Improving a minibinder against a YbaK domain protein

The target is a YbaK/proline--tRNA ligase associated domain protein from Bacillota.

Target sequence: MKQKVLETLDRLHIPYECEDHPAAYTMEEIEALHLTRPNESIAKNLFLRDGSGKRHFLVLAAGDKPVDLKTLRQTIGSSRLSFASEERLMKHLKVTKGSVSPMGILNDEHLAVEVFIDEELKDSSCIGVHPNDNTATVWISCADLEQVIRHHGNSVTYIPV

Starting binder sequence: NRRRRRRRRRRRILRVGLSMLRIKKSVLIESMKDGNATAENIREDLKAFVDFARELLEFVKRN

Modelled complex:
Amino acid sequence: MKQKVLETLDRLHIPYECEDHPAAYTMEEIEALHLTRPNESIAKNLFLRDGSGKRHFLVLAAGDKPVDLKTLRQTIGSSRLSFASEERLMKHLKVTKGSVSPMGILNDEHLAVEVFIDEELKDSSCIGVHPNDNTATVWISCADLEQVIRHHGNSVTYIPV
Amino acid sequence: NRRRRRRRRRRRILRVGLSMLRIKKSVLIESMKDGNATAENIREDLKAFVDFARELLEFVKRN
Repeated sequence: MKQKVLETLDRLHIPYECEDHPAAYTMEEIEALHLTRPNESIAKNLFLRDGSGKRHFLVLAAGDKPVDLKTLRQTIGSSRLSFASEERLMKHLKVTKGSVSPMGILNDEHLAVEVFIDEELKDSSCIGVHPNDNTATVWISCADLEQVIRHHGNSVTYIPV
Repeated sequence: NRRRRRRRRRRRILRVGLSMLRIKKSVLIESMKDGNATAENIREDLKAFVDFARELLEFVKRN
């Protein structure tokens, strides 16, 4: 899991920092481990589905701002949005709730997950993501994260969130 | 200083958690109103709400 993420980054010649750490599940644990960088943009990972459950979306939302699912559905062009179950998360991205990461896209063999990135993150040089393993954190630019997603083959769109 | 930071962090986490719980409740209510939602869709939305409420309760019990 982690090794495949790092190998992908190496193959694509993407510069990154990686730090191994004890498993961190809560914000308290993350803060206690000092898993931050000074210029880091904070992103939340939302794994959503449409009302029928036929479409799945991975949305990276900037920071602390509230996310309005009613507005988001119109921007994305979907029916009503729901949070996808842990079963759907494991089916499509092969990760658990504690390890949700856009790097999970590398496990989406059917290219079924549509990725949307908050346009506020577009110019970030530093976003921290798990390499599908909550015992490590990788820091890369948003442009390079977009490259990973596009190289794998999923759609990725910048949107206002 | 350290005690004050913990209290501010606790309040922020609780505020964000309550906001998220409100969103999950809204999602559940909308699925119940949706004439095209299946019982399974409603059950998934109900589970998401209940599971998050339990997580928030555990946070409050520990902090």

Every structure and effect described here is computed rather than measured, and rests on how a structure prediction model rates the interface.

1. The binder mutation E30M is predicted to be neutral. E30, in helix 1, only grazes target R80, whereas methionine rests against target L69. The binder shifts, gaining contacts with target I42, K44 and D64 but losing salt bridges from its own E44 and D45. These changes may cancel, and the starting design remains the parent sequence.

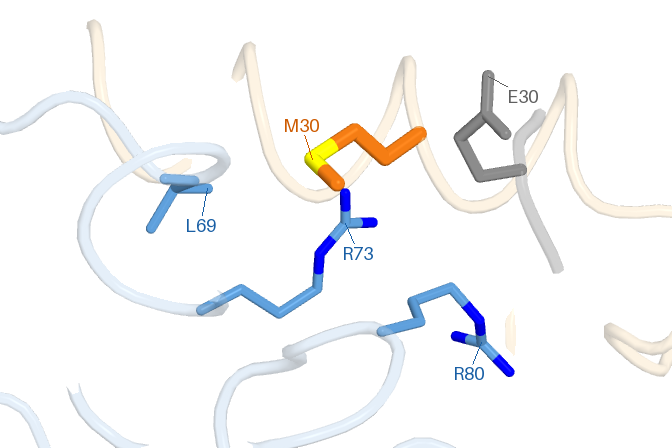
E30M, with the old side chain in gray, the new one in orange, and target L69, R73 and R80 in blue. In every panel, a dashed line is a polar contact in that particular model; the text counts only contacts that most of the models share.

2. I23W/S31E is predicted to be strongly deleterious. In the parent sequence, I23 lies against target L69 and F83, and S31 brushes target R80. The mutant cannot be placed reliably on the target. Tryptophan may be too large for the hydrophobic site that holds isoleucine, but neither mutation is tested alone.

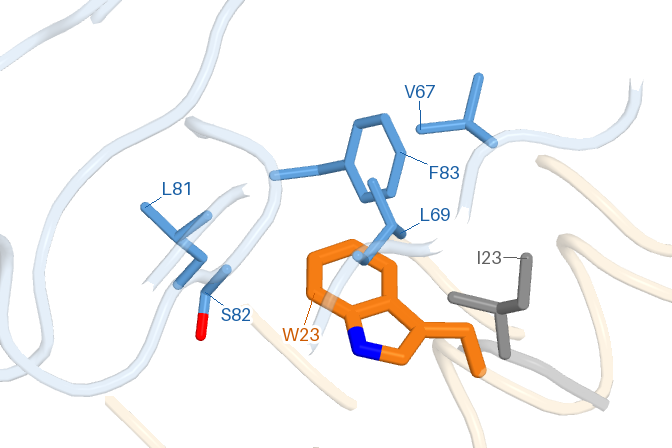
I23W beside target V67, L69, L81, S82 and F83.

3. With K24M, computed binding goes down. Binder K24, in helix 1, lies along target F83. Methionine might seem a natural partner for an aromatic ring, yet the mutant has no dependable docked structure, so contacts cannot explain the loss.

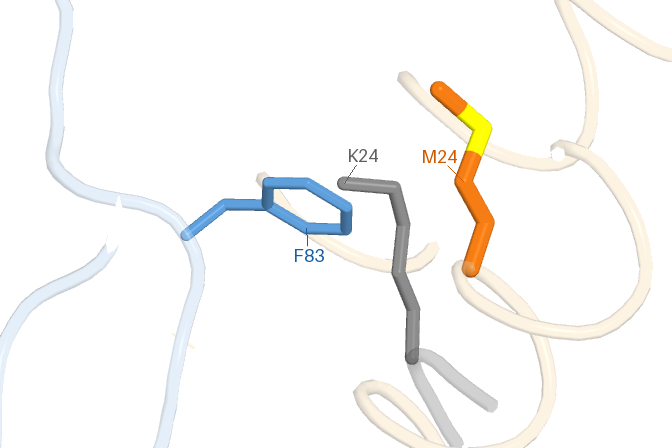
K24M beside target F83.

4. S31Y is predicted to be harmful. The small serine in helix 1 makes only marginal contact with target R80, and with tyrosine there the binder's placement becomes uncertain. One possible reading is that this spot has little room for a large side chain.

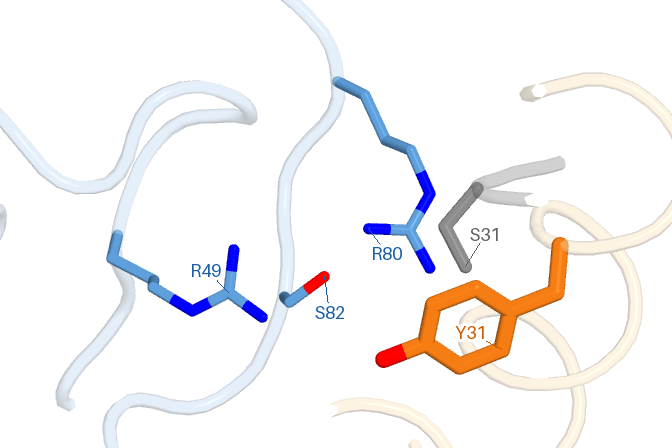
S31Y with target R49, R80 and S82.

5. S26Q is predicted to be strongly beneficial. S26, in helix 1, has no stable partner, while glutamine hydrogen bonds to the backbone of target V67 and L69 and leans against L69. Its longer side chain probably bridges a gap that serine cannot. The binder also shifts, bringing its R9 to target H34 and its R10 to target E31, while giving up salt bridges to target R49 and R88. This mutant becomes the parent sequence.

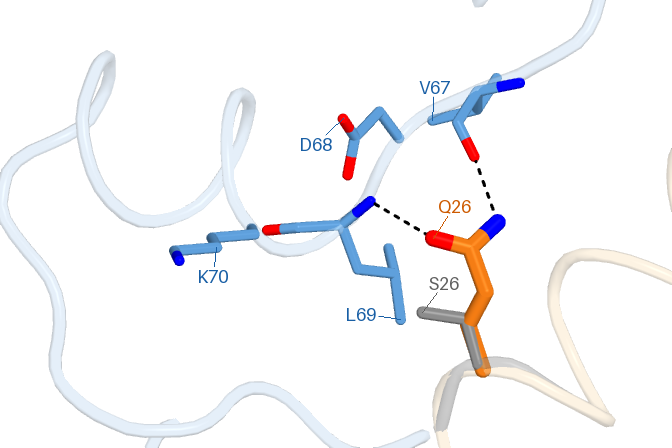
S26Q with target V67, D68, L69 and K70, the earlier binder superimposed on the new pose.

6. Computed binding goes down sharply with V27L/D34S. In helix 1, leucine keeps valine's contacts with target L69, S82 and F83 and adds L81. In the binder's loop, serine gives up the salt bridge from D34 to target R80. The lost charge pair or crowding by leucine could be responsible, and binder R9 also lets go of target H34.

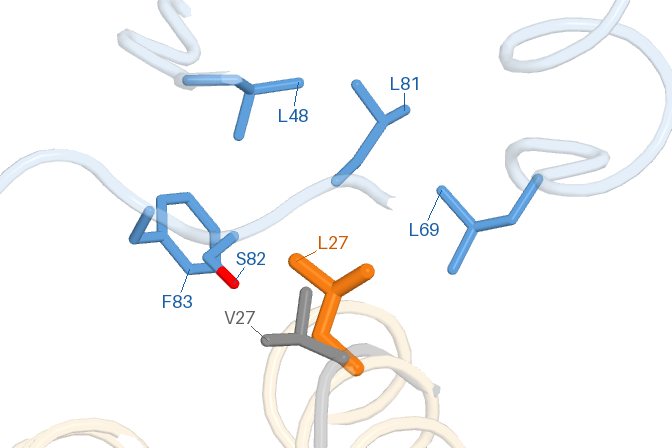
V27L among target L48, L69, L81, S82 and F83.

7. E30Q/A37W is predicted to be very harmful. Glutamine stays against target R80 and adds a hydrogen bond to the backbone of target L81. In the loop, A37 skims target R80, but tryptophan finds no lasting partner. Elsewhere, binder R9 loses target H34 and binder S31 loses target R80. An added hydrogen bond does not guarantee a better interface overall.

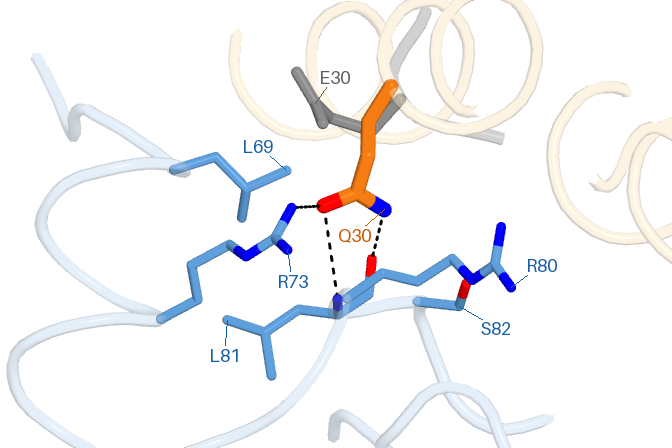
E30Q with target L69, R73, R80, L81 and S82.

8. R15K/E55G is predicted to be highly deleterious. In helix 1, R15 forms a salt bridge with target D64, which lysine hardly reaches despite having the same charge. In helix 2, E55 sits against target T26 and M27 and hydrogen bonds to the M27 backbone, and glycine retains almost none of this. Glycine may also destabilize the helix, though either mutation could account for the drop.

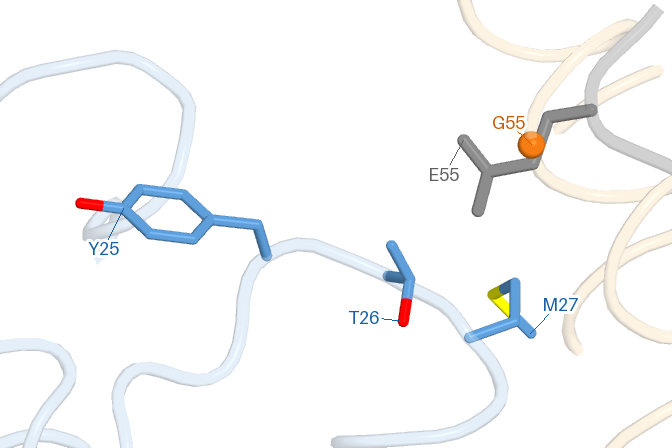
E55G beside target Y25, T26 and M27.

9. For Q26I/S31E, computed binding goes down steeply. Isoleucine still contacts target L69, but its side chain cannot make glutamine's hydrogen bonds to the target backbone. The new glutamate forms a salt bridge with target R80, while a shift puts binder K47 near the like charge of target K97. The result fits an important role for Q26, although S31E has now appeared in two poor mutants and may share the blame.

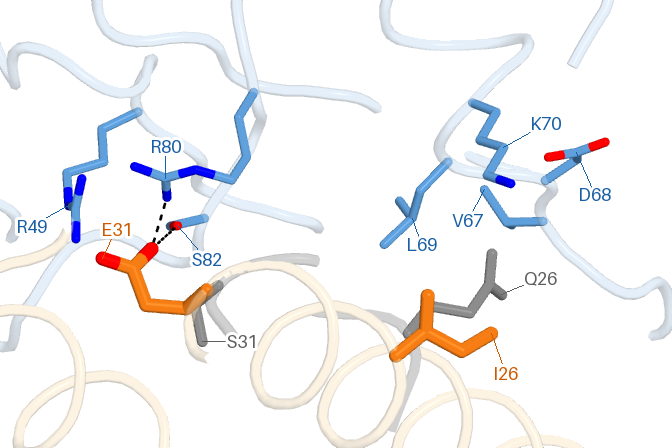
Q26I/S31E with target R49, V67, D68, L69, K70, R80 and S82.

10. N41D/F59Y is predicted to be helpful. Both positions lie in helix 2. Aspartate turns asparagine's glancing contacts with target R49 and R80 into salt bridges. Tyrosine preserves the ring's contacts with target M27, E28 and E31 and adds a hydrogen bond to that E31. Each mutation adds a complementary polar group with little change of shape, and either may supply the gain. Both enter the parent sequence.

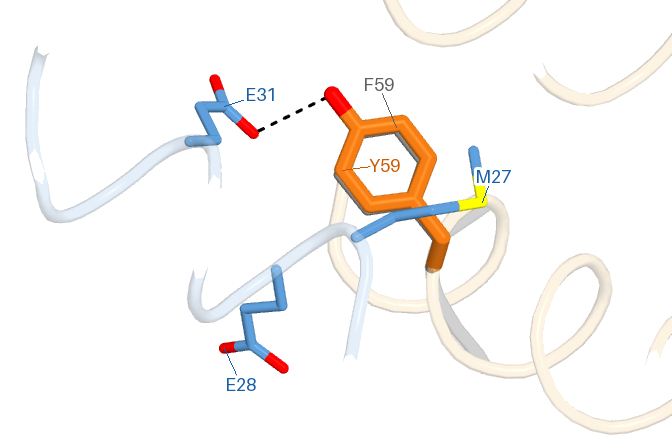
F59Y beside target M27, E28 and E31.

11. E55N/Y59K is predicted to be strongly deleterious. Asparagine loses the hold of E55 on target T26 and M27. Lysine abandons all of tyrosine's contacts and merely brushes target Y25, and binder L56 also leaves target M27. Although target E28 and E31 are acidic, a positive charge does not appear to replace the ring in this mutant.

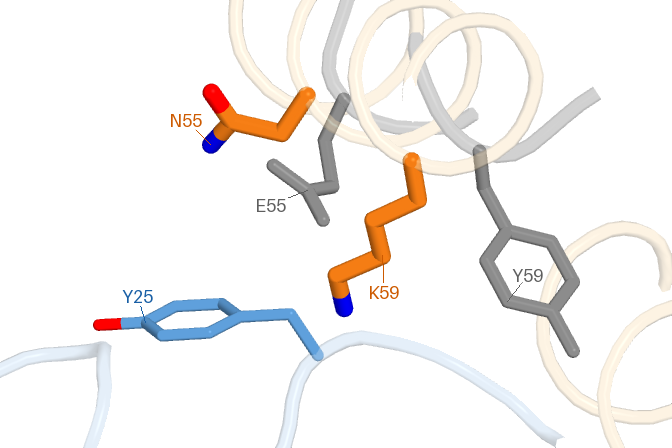
E55N/Y59K with target Y25, the earlier binder superimposed on the new pose.

12. Computed binding goes down with K24I/D45Q. Isoleucine contacts target F83, as lysine does. In helix 2, glutamine exchanges the hydrogen bond from D45 to target S82 for one to the F83 backbone, and binder S31 loses target R80. These modest changes do not reveal which mutation is costly.

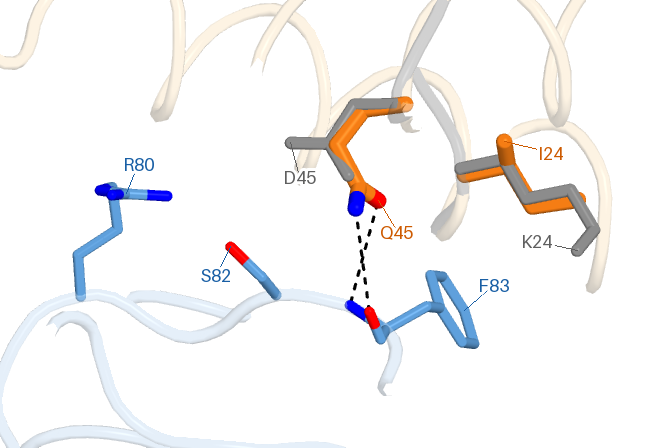
K24I/D45Q with target R80, S82 and F83.

13. I13T is predicted to be deleterious. In helix 1, threonine keeps isoleucine's contacts with target M27 and E31 and even hydrogen bonds to the latter. However, binder R10 loses its salt bridge to that glutamate, and binder R9 its hydrogen bond to target H34. The larger, nonpolar isoleucine probably covers target M27 better and helps position these arginines.

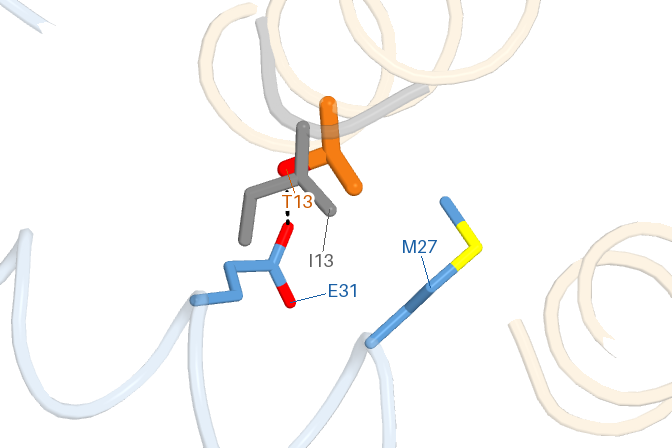
I13T beside target M27 and E31.

14. With K24Y/A48N, computed binding goes up. Tyrosine takes lysine's place against target F83. In helix 2, A48 has no regular partner, while asparagine lightly touches target F83 and K97. Pairing two aromatic rings may offer something that methionine and isoleucine at position 24 do not, but the contribution of N48 cannot be separated. The parent sequence takes on both mutations.

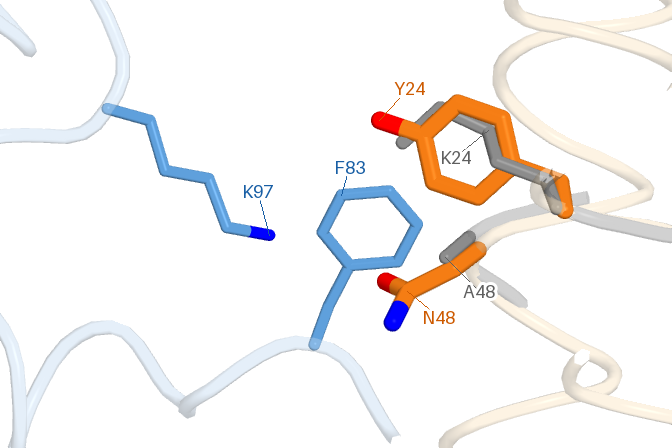
K24Y/A48N with target F83 and K97.

15. E30F/D45K is predicted to be severely harmful. In the parent sequence, E30 is at the fringe of target R73 and R80, and D45 hydrogen bonds to target S82. No trustworthy complex emerges for the mutant. Lysine may be repelled by this arginine-rich part of the target, and phenylalanine may be too bulky.

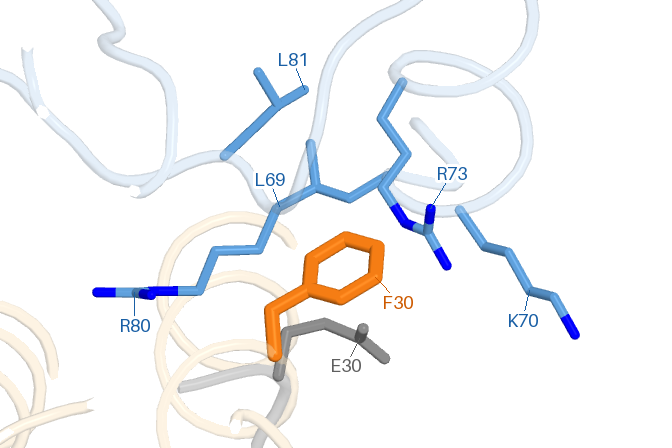
E30F with target L69, K70, R73, R80 and L81, the mutant superimposed on the parent sequence's pose.

16. V16I is predicted to be harmless, with no clear gain. In helix 1, isoleucine retains valine's contacts with target K44 and G63 and extends to I42 and D64, while binder R15 gains a salt bridge to target D64. The site seems to accept the extra carbon without needing it, and the parent sequence keeps V16.

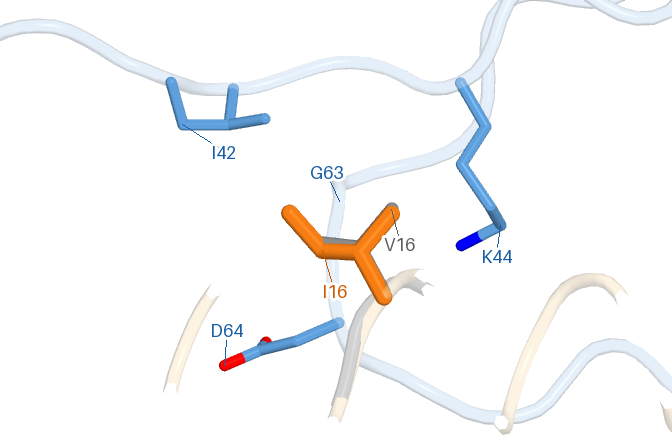
V16I among target I42, K44, G63 and D64.

17. E30D leaves computed binding about the same. Faint contacts with target R73 and R80 give way to faint ones with L69 and R80. Binder Q26 loses its hydrogen bond to target V67 at no evident cost. Together with E30M, this suggests that position 30 contributes little, and the mutation is not carried forward.

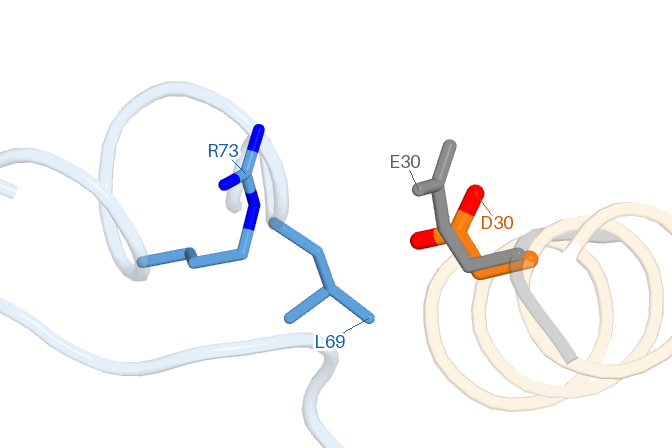
E30D beside target L69 and R73.

18. R12W/L56R is predicted to be harmful. In helix 1, tryptophan settles against target I42, which R12 scarcely reaches. In helix 2, arginine loses leucine's contact with target M27, and neighboring binder E55 loses target T26 and its bond to the M27 backbone. Disruption around this methionine plausibly outweighs anything tryptophan adds, and neither mutation is kept.

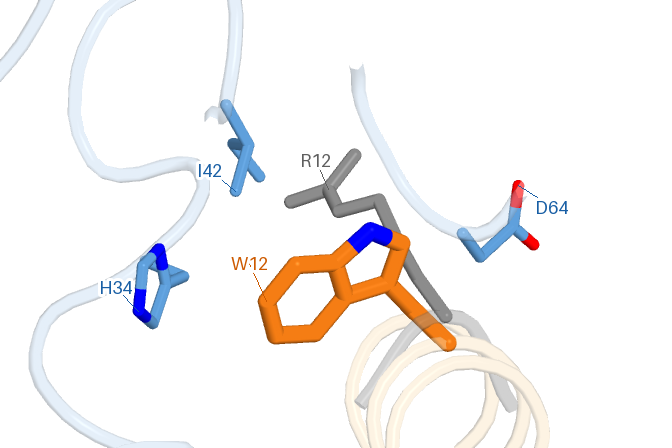
R12W with target H34, I42 and D64.

The best design is mutant 14, which carries K24Y/S26Q/N41D/A48N/F59Y. Its interface is modelled with confidence, and its predicted binding is far better than that of the starting design.

Final binder sequence: NRRRRRRRRRRRILRVGLSMLRIYKQVLIESMKDGNATAEDIREDLKNFVDFARELLEYVKRN

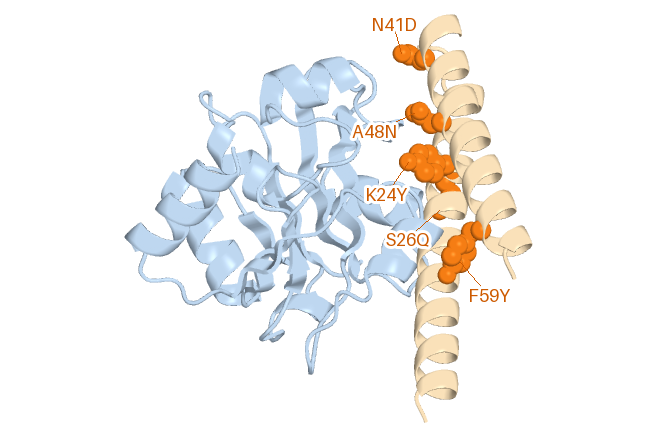
The whole final complex, with the target in pale blue, the binder in pale orange, and side chains that differ from the start as orange spheres.

The predictions favor a binder that covers two hydrophobic areas and places matching polar groups around them. At the first, binder M20, I23 and V27 supply medium-sized nonpolar side chains to the surface formed by target L46, V67, L69 and F83, with binder Y24 also against F83. Beside it, position 26 favors glutamine, long enough to hydrogen bond to the target backbone. This is the only gain traced to a single mutation.

At the second area, around target M27, the predictions favor nonpolar I13 and L56 on the binder, E55 to reach the target backbone, and an aromatic Y59 that hydrogen bonds to target E31. Charges are best matched locally: binder D34 and D41 face the basic patch of target R49 and R80, with binder D45 bonding to target S82 nearby, while binder R10 and R62 pair with target E31 and E28.

Binder positions 16 and 30 tolerate some variation. The predictions disfavor threonine at 13, methionine at 24 and tyrosine at 31. With less certainty, because the mutations come in pairs, they also argue against extra bulk at 23 or 27, removing the polar groups at 26, 34 or 55, and placing positive charge at 45, 56 or 59.